# Reworking a minibinder against a Glycomyces lipoprotein

The target is a Glycomyces lipoprotein with a Yx(FWY)xxD motif.

Target sequence: MTRWIRHQRACAAAAAAFALLGAAACGDSDGGDSNSGYGTDPTTADSSESASPSEAPSAADTASLATATDDDHGEFLVDNDGFALYLFTTDTPDTPTCYDTCATAWPPLLTDTADVTAGGAVDAALIGTAERTDGTMQVTYNGWPLYYYTEDDEPGETEGQGVQSVWYLVAPNGDANTTDN

Starting binder sequence: SRRDRREDREDRGRRRLSREDREILRQLRRIVRELIRAVAEGRPNEEWRRRIRRYLREVRRLERRFEREGSNSRLIRYQIYFLIRDLEKLLQ

Here is the predicted structure of the unmutated complex.
Amino acid sequence: MTRWIRHQRACAAAAAAFALLGAAACGDSDGGDSNSGYGTDPTTADSSESASPSEAPSAADTASLATATDDDHGEFLVDNDGFALYLFTTDTPDTPTCYDTCATAWPPLLTDTADVTAGGAVDAALIGTAERTDGTMQVTYNGWPLYYYTEDDEPGETEGQGVQSVWYLVAPNGDANTTDN
Amino acid sequence: SRRDRREDREDRGRRRLSREDREILRQLRRIVRELIRAVAEGRPNEEWRRRIRRYLREVRRLERRFEREGSNSRLIRYQIYFLIRDLEKLLQ
Repeated sequence: MTRWIRHQRACAAAAAAFALLGAAACGDSDGGDSNSGYGTDPTTADSSESASPSEAPSAADTASLATATDDDHGEFLVDNDGFALYLFTTDTPDTPTCYDTCATAWPPLLTDTADVTAGGAVDAALIGTAERTDGTMQVTYNGWPLYYYTEDDEPGETEGQGVQSVWYLVAPNGDANTTDN
Repeated sequence: SRRDRREDREDRGRRRLSREDREILRQLRRIVRELIRAVAEGRPNEEWRRRIRRYLREVRRLERRFEREGSNSRLIRYQIYFLIRDLEKLLQ
């Protein structure tokens, strides 16, 4: 067990993972009393509908990768909704190591099929999958298992960049994006 | 070092989460932070187990709300999934 040889910072990631509280300081802002009703929205608060929920389309059956661009980080991987995706430098190729509370803070991007779609500057030849110990399939890119970050509240946020020096956005070429956040 | 993040935010706004999804995600995030803290510093005792059970009940309520609303947010779906698995394992 030579974890600390390879994961010097990552062993700290288990301990130091902290999802640090610091991120909390940044998301907390002005709800704004949006009482500007220049839109004449009919308030149909009372829905006397006893409808059984119709079977929603299985939009989650196959994952999708795309790219986003911003001035701070250039181009990086996102999911279909524009949420940033990260790699974990403690992982080895096609072998996810973020489990338990790590996966609570950094939810894996799952897919039901290996037929993951590629948009934007995503290189489809770099897309793969890895099986997690619970039997779920995690999307990989250039061998890196991909994750969300729980502190990203909106598409385009990149709060996970550089966290604990082991979490990074993923460039379309498959390398870790090493820009500062 | 200019922060033209306004343009990035406007581009981001085309895929903005619904109001309901944003509220669910905010509540999940609070639970995640508390859980991470409890795991890192807690000693499993009866009070600690009661907190974990409370988190699990709250996440299951958020899960039902998420399903009722018919959302397709992958982030929320996987956040709920992994959070429930973590909480259940901690109670075993």

Every structure and binding verdict here comes from computation rather than experiment.

1. Does P44F strengthen binding to the target? No, predicted binding gets much weaker, and no reliable complex emerges. The binder's Pro44 sits in a loop with no lasting target contact, so the interface doesn't explain this. Proline's rigidity may help shape the loop.

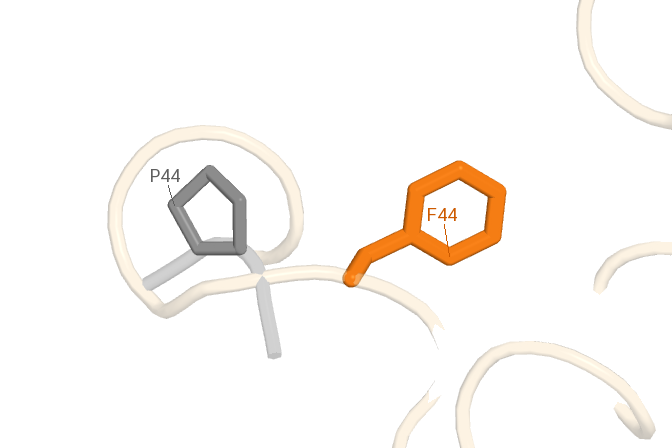
P44F on the earlier pose, with the old side chain gray and the new one orange; target residues, blue elsewhere, are too distant to appear. Here and below, any dashes link polar atoms that lie close in one sampled model; the text follows the consensus of the predictions, so the two can differ.

2. Would L25H/Y81H/F82Y give a better binder? No, a far worse one is predicted, with no convincing pose. The binder's Leu25 only grazes the target's Asp153, but Tyr81 hydrogen-bonds to the target's Asp134, and Phe82 nestles against its Ala103, Pro107, Pro108, Leu110 and Arg132. Added polarity may suit that largely greasy patch poorly, though any of the three mutations could be responsible.

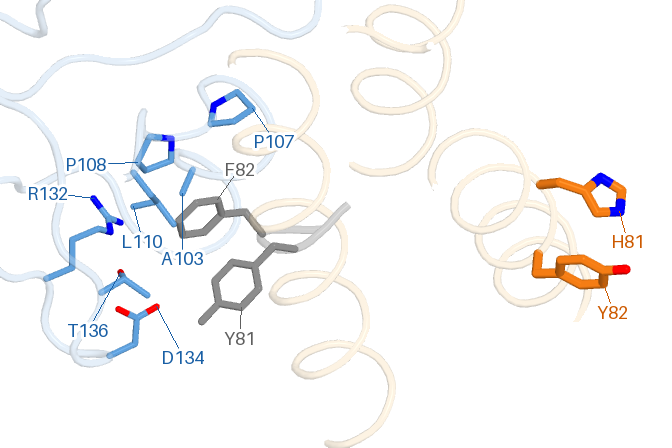
F82Y and Y81H on the earlier pose, near the target's Pro107, Pro108, Leu110 and Asp134.

3. With D86L, is binding predicted to drop? No, it is predicted to rise. The binder's Asp86, in helix 4, hydrogen-bonds to the target's Thr101 and Thr104 but also lies against its Asp100. Leucine packs against all three, probably relieving repulsion between like charges. The binder shifts, bringing its Val39 onto the target's Thr101. This becomes the best design so far.

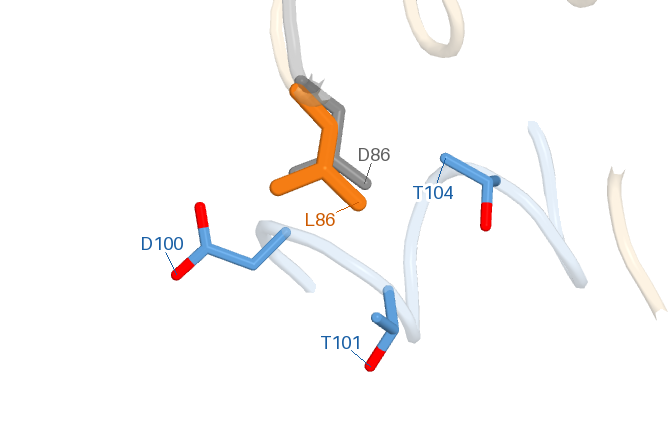
D86L in the new pose, beside the target's Asp100, Thr101 and Thr104.

4. Does R14Y/R29V/E63M tighten binding? No, predicted binding falls sharply, leaving no dependable pose. The binder's Arg29, in helix 2, forms salt bridges with the target's Glu151 and Asp153, which valine cannot do. That loss is a plausible but unproven cause, since Arg14 makes only glancing contact and Glu63 nothing steady.

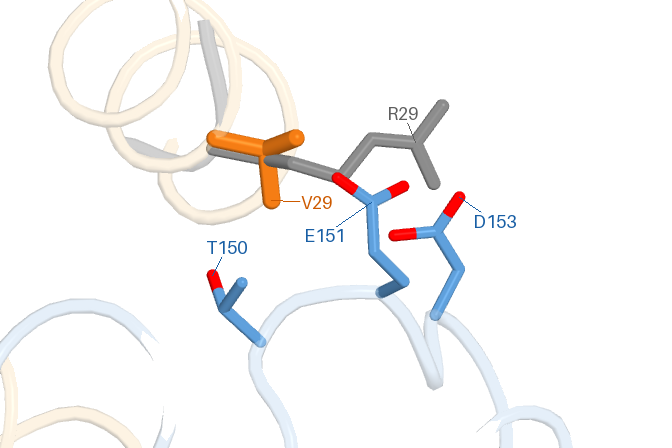
R29V on the earlier pose, near the target's Thr150, Glu151 and Asp153.

5. Would E67Q/R77K/K89M make a better binder? No, the prediction is an equivalent one, so D86L alone carries forward. The binder's position 67 stays off the interface, Lys77 loses arginine's faint touch on the target's Asp61, and Met89 gives up a salt bridge to the target's Asp100. The pose adjusts, and that bridge appears dispensable here.

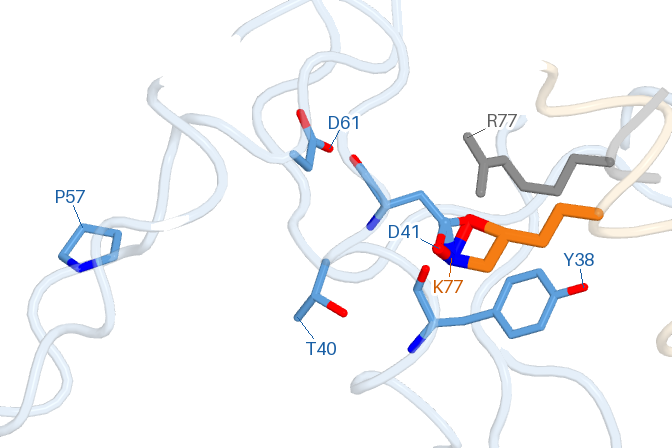
R77K with the target's Tyr38, Thr40, Asp41, Pro57 and Asp61.

6. Suppose we introduce E63L/Y78L/L83E: is binding expected to drop? Yes, steeply, and the model finds no trustworthy complex. The binder's Tyr78 packs against the target's Leu109, Leu110 and Tyr148, and hydrogen-bonds to its Asp61 and Leu110 backbone. Leucine lacks both the ring and the hydroxyl. Meanwhile, L83E puts a charge where the binder rests on the target's Thr104. Either could hurt, and Glu63 has no steady contact to lose.

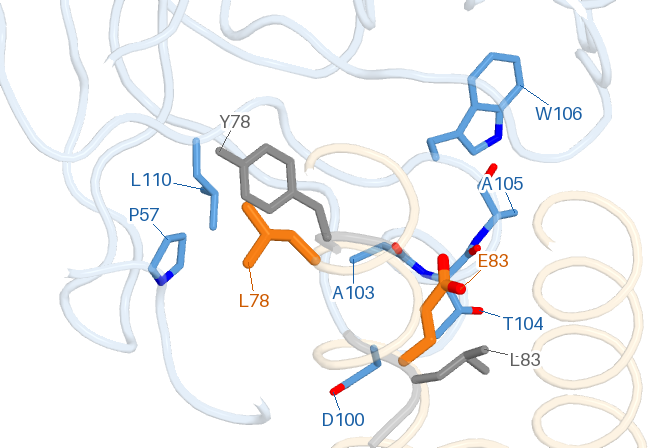
Y78L and L83E on the earlier pose, near the target's Asp100, Thr104 and Leu110.

7. Does Y81T strengthen binding? No, modelled binding gets much weaker. The binder's Tyr81, in helix 4, hydrogen-bonds to the target's Asp134 and leans on its Thr136. Threonine keeps a hydroxyl but holds no contact, presumably because it is too short. In the shifted pose, the binder's Phe82 leaves the target's Arg132, and a new salt bridge from the binder's Arg85 to Asp134 fails to compensate.

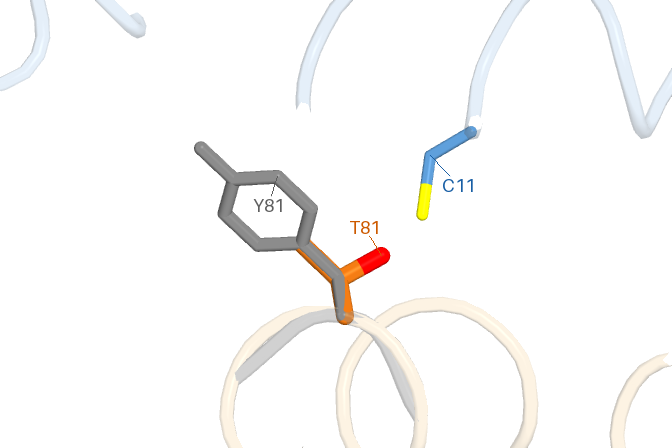
Y81T in the new pose, with the target's Cys11.

8. Would R22E/R74Y/L86W yield a better binder? No, the prediction is far worse, without a credible pose. The binder loses the arginines that pair with the target's Glu154 and Asp61, and Glu22 could repel its predecessor's partner. Tryptophan may also be too bulky for the spot Leu86 fills. These effects can't be separated.

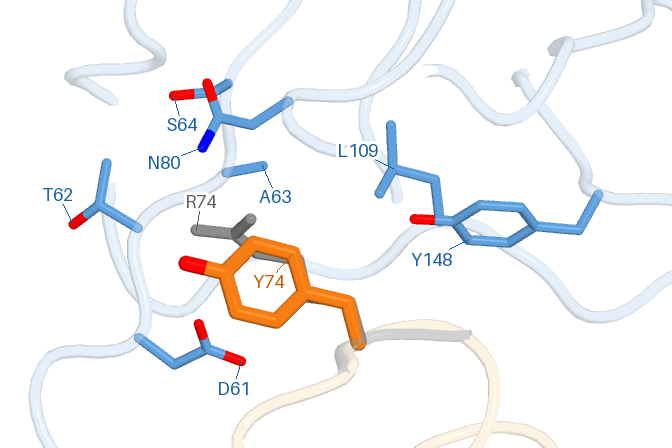
R74Y on the earlier pose, near the target's Asp61, Thr62 and Ala63.

9. With R9M/R12Q/R14F, is binding predicted to fall? No, it is predicted to rise. Three binder arginines in helix 1 and the following loop, with little or no target contact, give way to residues that all engage. Met9 packs against the target's Ala68, Gly82, Pro155 and Gly156, Gln12 hydrogen-bonds to its Thr69 backbone, and Phe14 covers its Val78, Asn80, Asp81 and Gly82. The pose shifts, adding a salt bridge from the binder's Arg16 to the target's Glu154. The wider interface probably explains the gain, and the trio joins D86L in the best design so far.

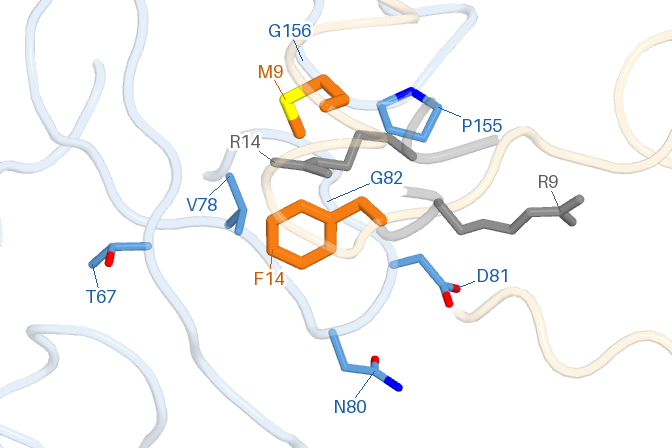
R14F and R9M with the target's Val78, Asn80, Asp81, Gly82, Pro155 and Gly156.

10. Does R22N improve binding? No, predicted binding stays about the same, and the mutation is not kept. By now the binder's Arg22 only brushes the target's Glu154, and asparagine merely brushes Asp153 instead. The binder's Arg2 and Arg6 take over Glu154 from Arg16, suggesting that several arginines can serve this acid.

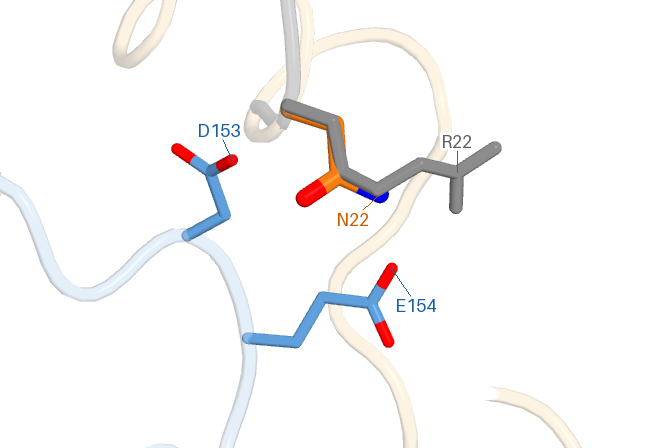
R22N beside the target's Asp153 and Glu154.

11. Would R22K/V39G/R74D give a better binder? No, a much worse one is predicted, with no settled pose. The binder's Arg74 forms a salt bridge with the target's Asp61 and a hydrogen bond to its Thr62 backbone, so aspartate likely turns attraction into repulsion. Glycine removes Val39's packing on the target's Thr101 and may loosen helix 2. R22K looks mild, but the blame can't be assigned.

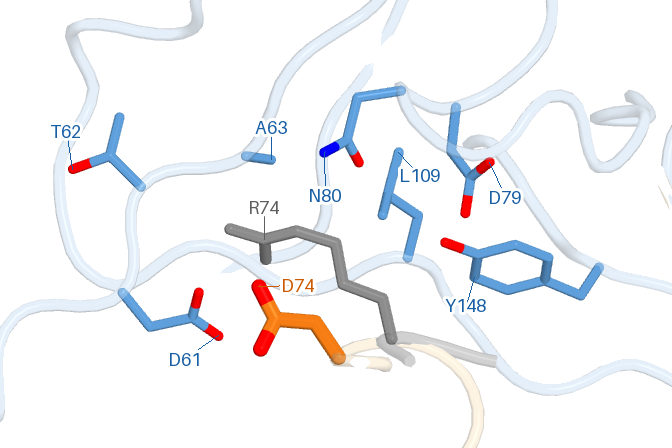
R74D on the earlier pose, near the target's Asp61, Thr62 and Ala63.

12. If we make F82A, is binding expected to drop? No, it is predicted to hold level, and the design is set aside. The binder's Phe82 fills the patch around the target's Pro107, Pro108 and Leu110, whereas alanine reaches only Ala103 and Thr104. The binder resettles, perhaps making up the loss: its Tyr81 gains packing on the target's Pro108 and a hydrogen bond to Thr136, and its Arg74 bonds to the target's Asn80.

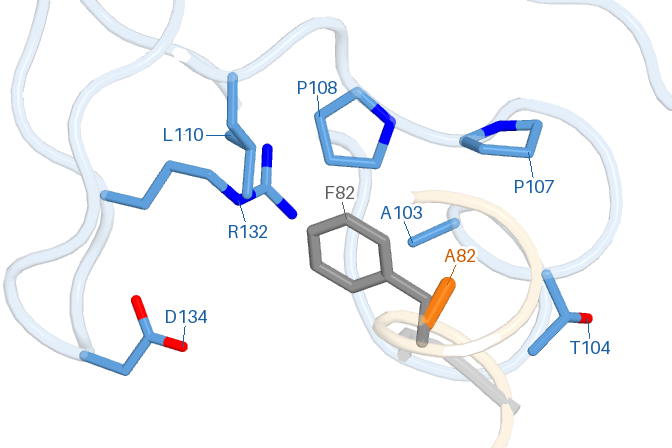
F82A among the target's Ala103, Thr104, Pro107, Pro108 and Leu110.

13. Does V32Q strengthen binding? No, computed binding gets far weaker, and no reliable pose remains. The binder's Val32, in helix 2, sits against the target's Thr104. A longer, polar glutamine probably fits badly where a compact nonpolar group belongs.

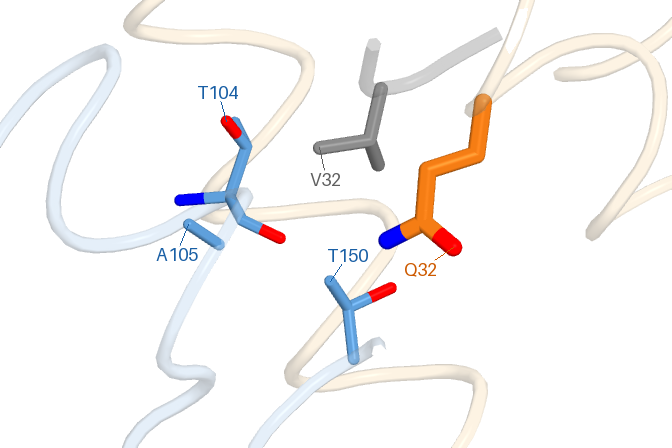
V32Q on the earlier pose, near the target's Thr104, Ala105 and Thr150.

14. Would Q79I make a better binder? No, a comparable one is predicted, so glutamine stays. The binder's Gln79 hydrogen-bonds to the target's Thr150 and Thr104 backbone and touches its Pro107. Isoleucine simply packs against Thr150, as the binder's Arg29 now does in the shifted pose. Packing seems able to stand in for those bonds.

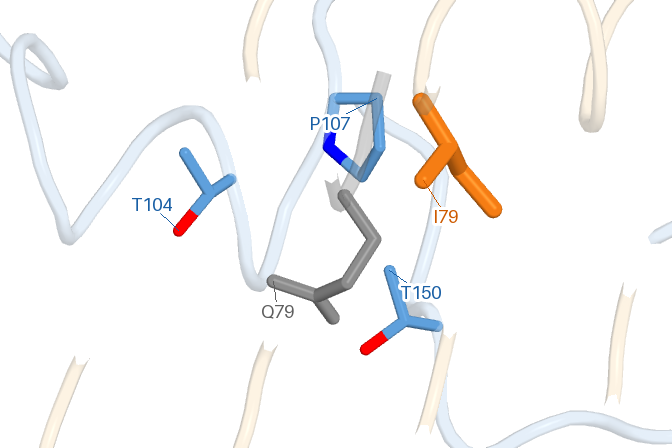
Q79I with the target's Thr104, Pro107 and Thr150.

15. With L25Y/I36V/Y81N, is binding predicted to drop? Yes, by a wide margin. The binder's Tyr25 finds a hydrogen bond to the target's Thr150 backbone, but Val36 only grazes the target's Thr101, where isoleucine packed. Asn81 loses tyrosine's hold on the target's Leu110, Asp134 and Thr136, and the pose shifts. This echoes Y81T, making position 81 the leading suspect.

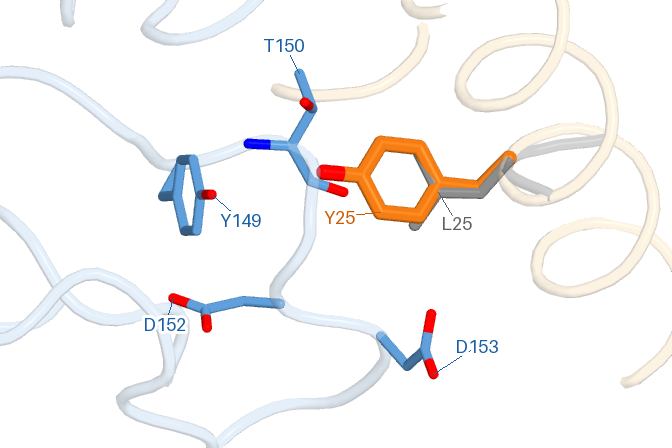
L25Y in the new pose, beside the target's Tyr149, Thr150, Asp152 and Asp153.

16. Does R74W/R77N/F82W tighten binding? No, predicted binding gets weaker. The binder's Trp82 keeps phenylalanine's contacts and Trp74 packs against the target's Thr62, Ala63 and Leu109, but both arginine salt bridges to the target's Asp61 vanish. The binder's Tyr78 also lets go of Asp61, and its Tyr81 of the target's Asp134 and Thr136. Bigger rings apparently don't repay these losses.

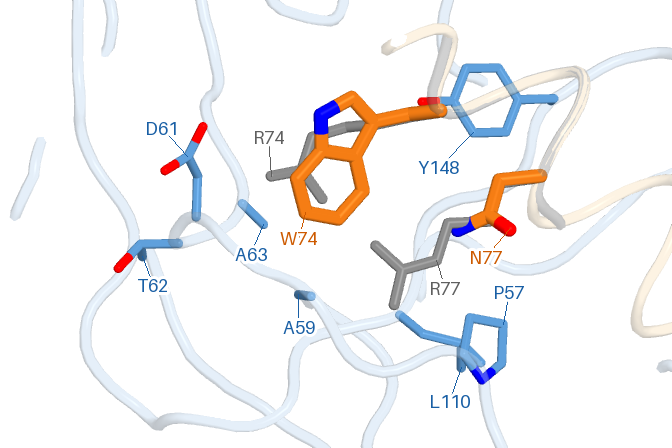
R74W and R77N in the new pose, near the target's Asp61, Thr62 and Ala63.

17. Would R85L give a better binder? No, the prediction is an equivalent one, and it is not adopted. Like the binder's Arg85, leucine lies against the target's Asp134, but without the salt bridge. The shifted pose also breaks the bridges from the binder's Arg16 and Arg29 to the target's Glu154 and Glu151. The contacts don't explain why this costs so little.

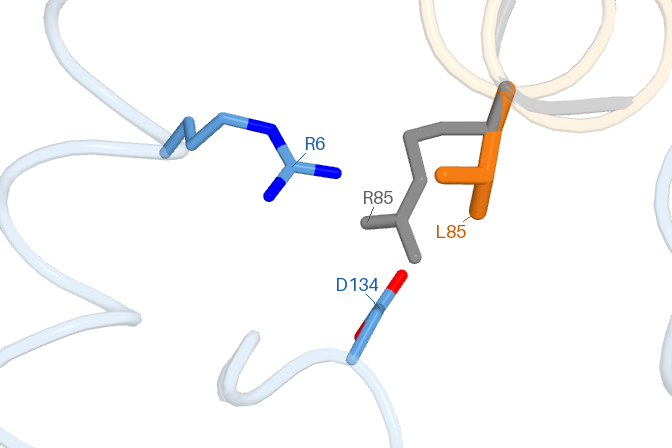
R85L in the new pose, with the target's Arg6 and Asp134.

The best design overall is design 9, carrying R9M/R12Q/R14F/D86L. It has a confidently modelled interface and is predicted to bind better than the starting sequence.

Final binder sequence: SRRDRREDMEDQGFRRLSREDREILRQLRRIVRELIRAVAEGRPNEEWRRRIRRYLREVRRLERRFEREGSNSRLIRYQIYFLIRLLEKLLQ

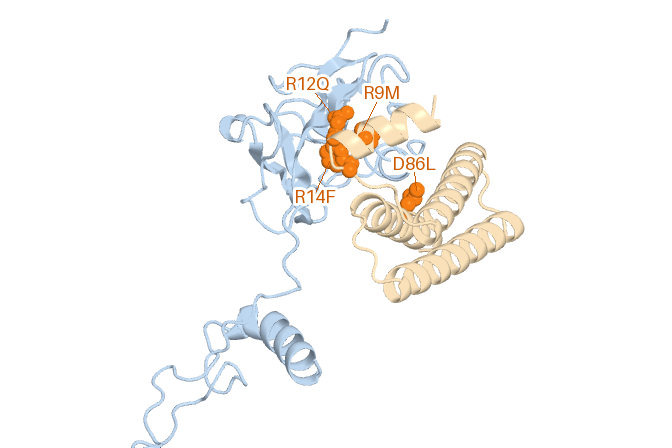
The final complex, with the target pale blue, the binder pale orange and the mutated side chains as orange spheres.

So what does this target want? The predictions favor a long aromatic hydrogen-bonder at binder position 81, where tyrosine reaches the target's Asp134, and modestly sized nonpolar residues, Val32 and Leu86, against its Thr101/Thr104 helix. They also favor Met9, Gln12 and Phe14 together, extending the interface toward the target's Thr69 and Gly82.

On evidence from combined mutations only, they favor keeping the binder's Tyr78 against the target's Leu110, Arg74 by its Asp61, and Arg29 by its Glu151 and Asp153. Binder positions 22, 79, 82, 85 and 89 each tolerate at least one substitution, so a contact alone doesn't make a residue essential.

The changes to avoid, by these predictions, are shortening the binder's Tyr81, putting glutamine at 32, swapping the loop's Pro44 for phenylalanine, and placing acidic side chains against the target's own acids.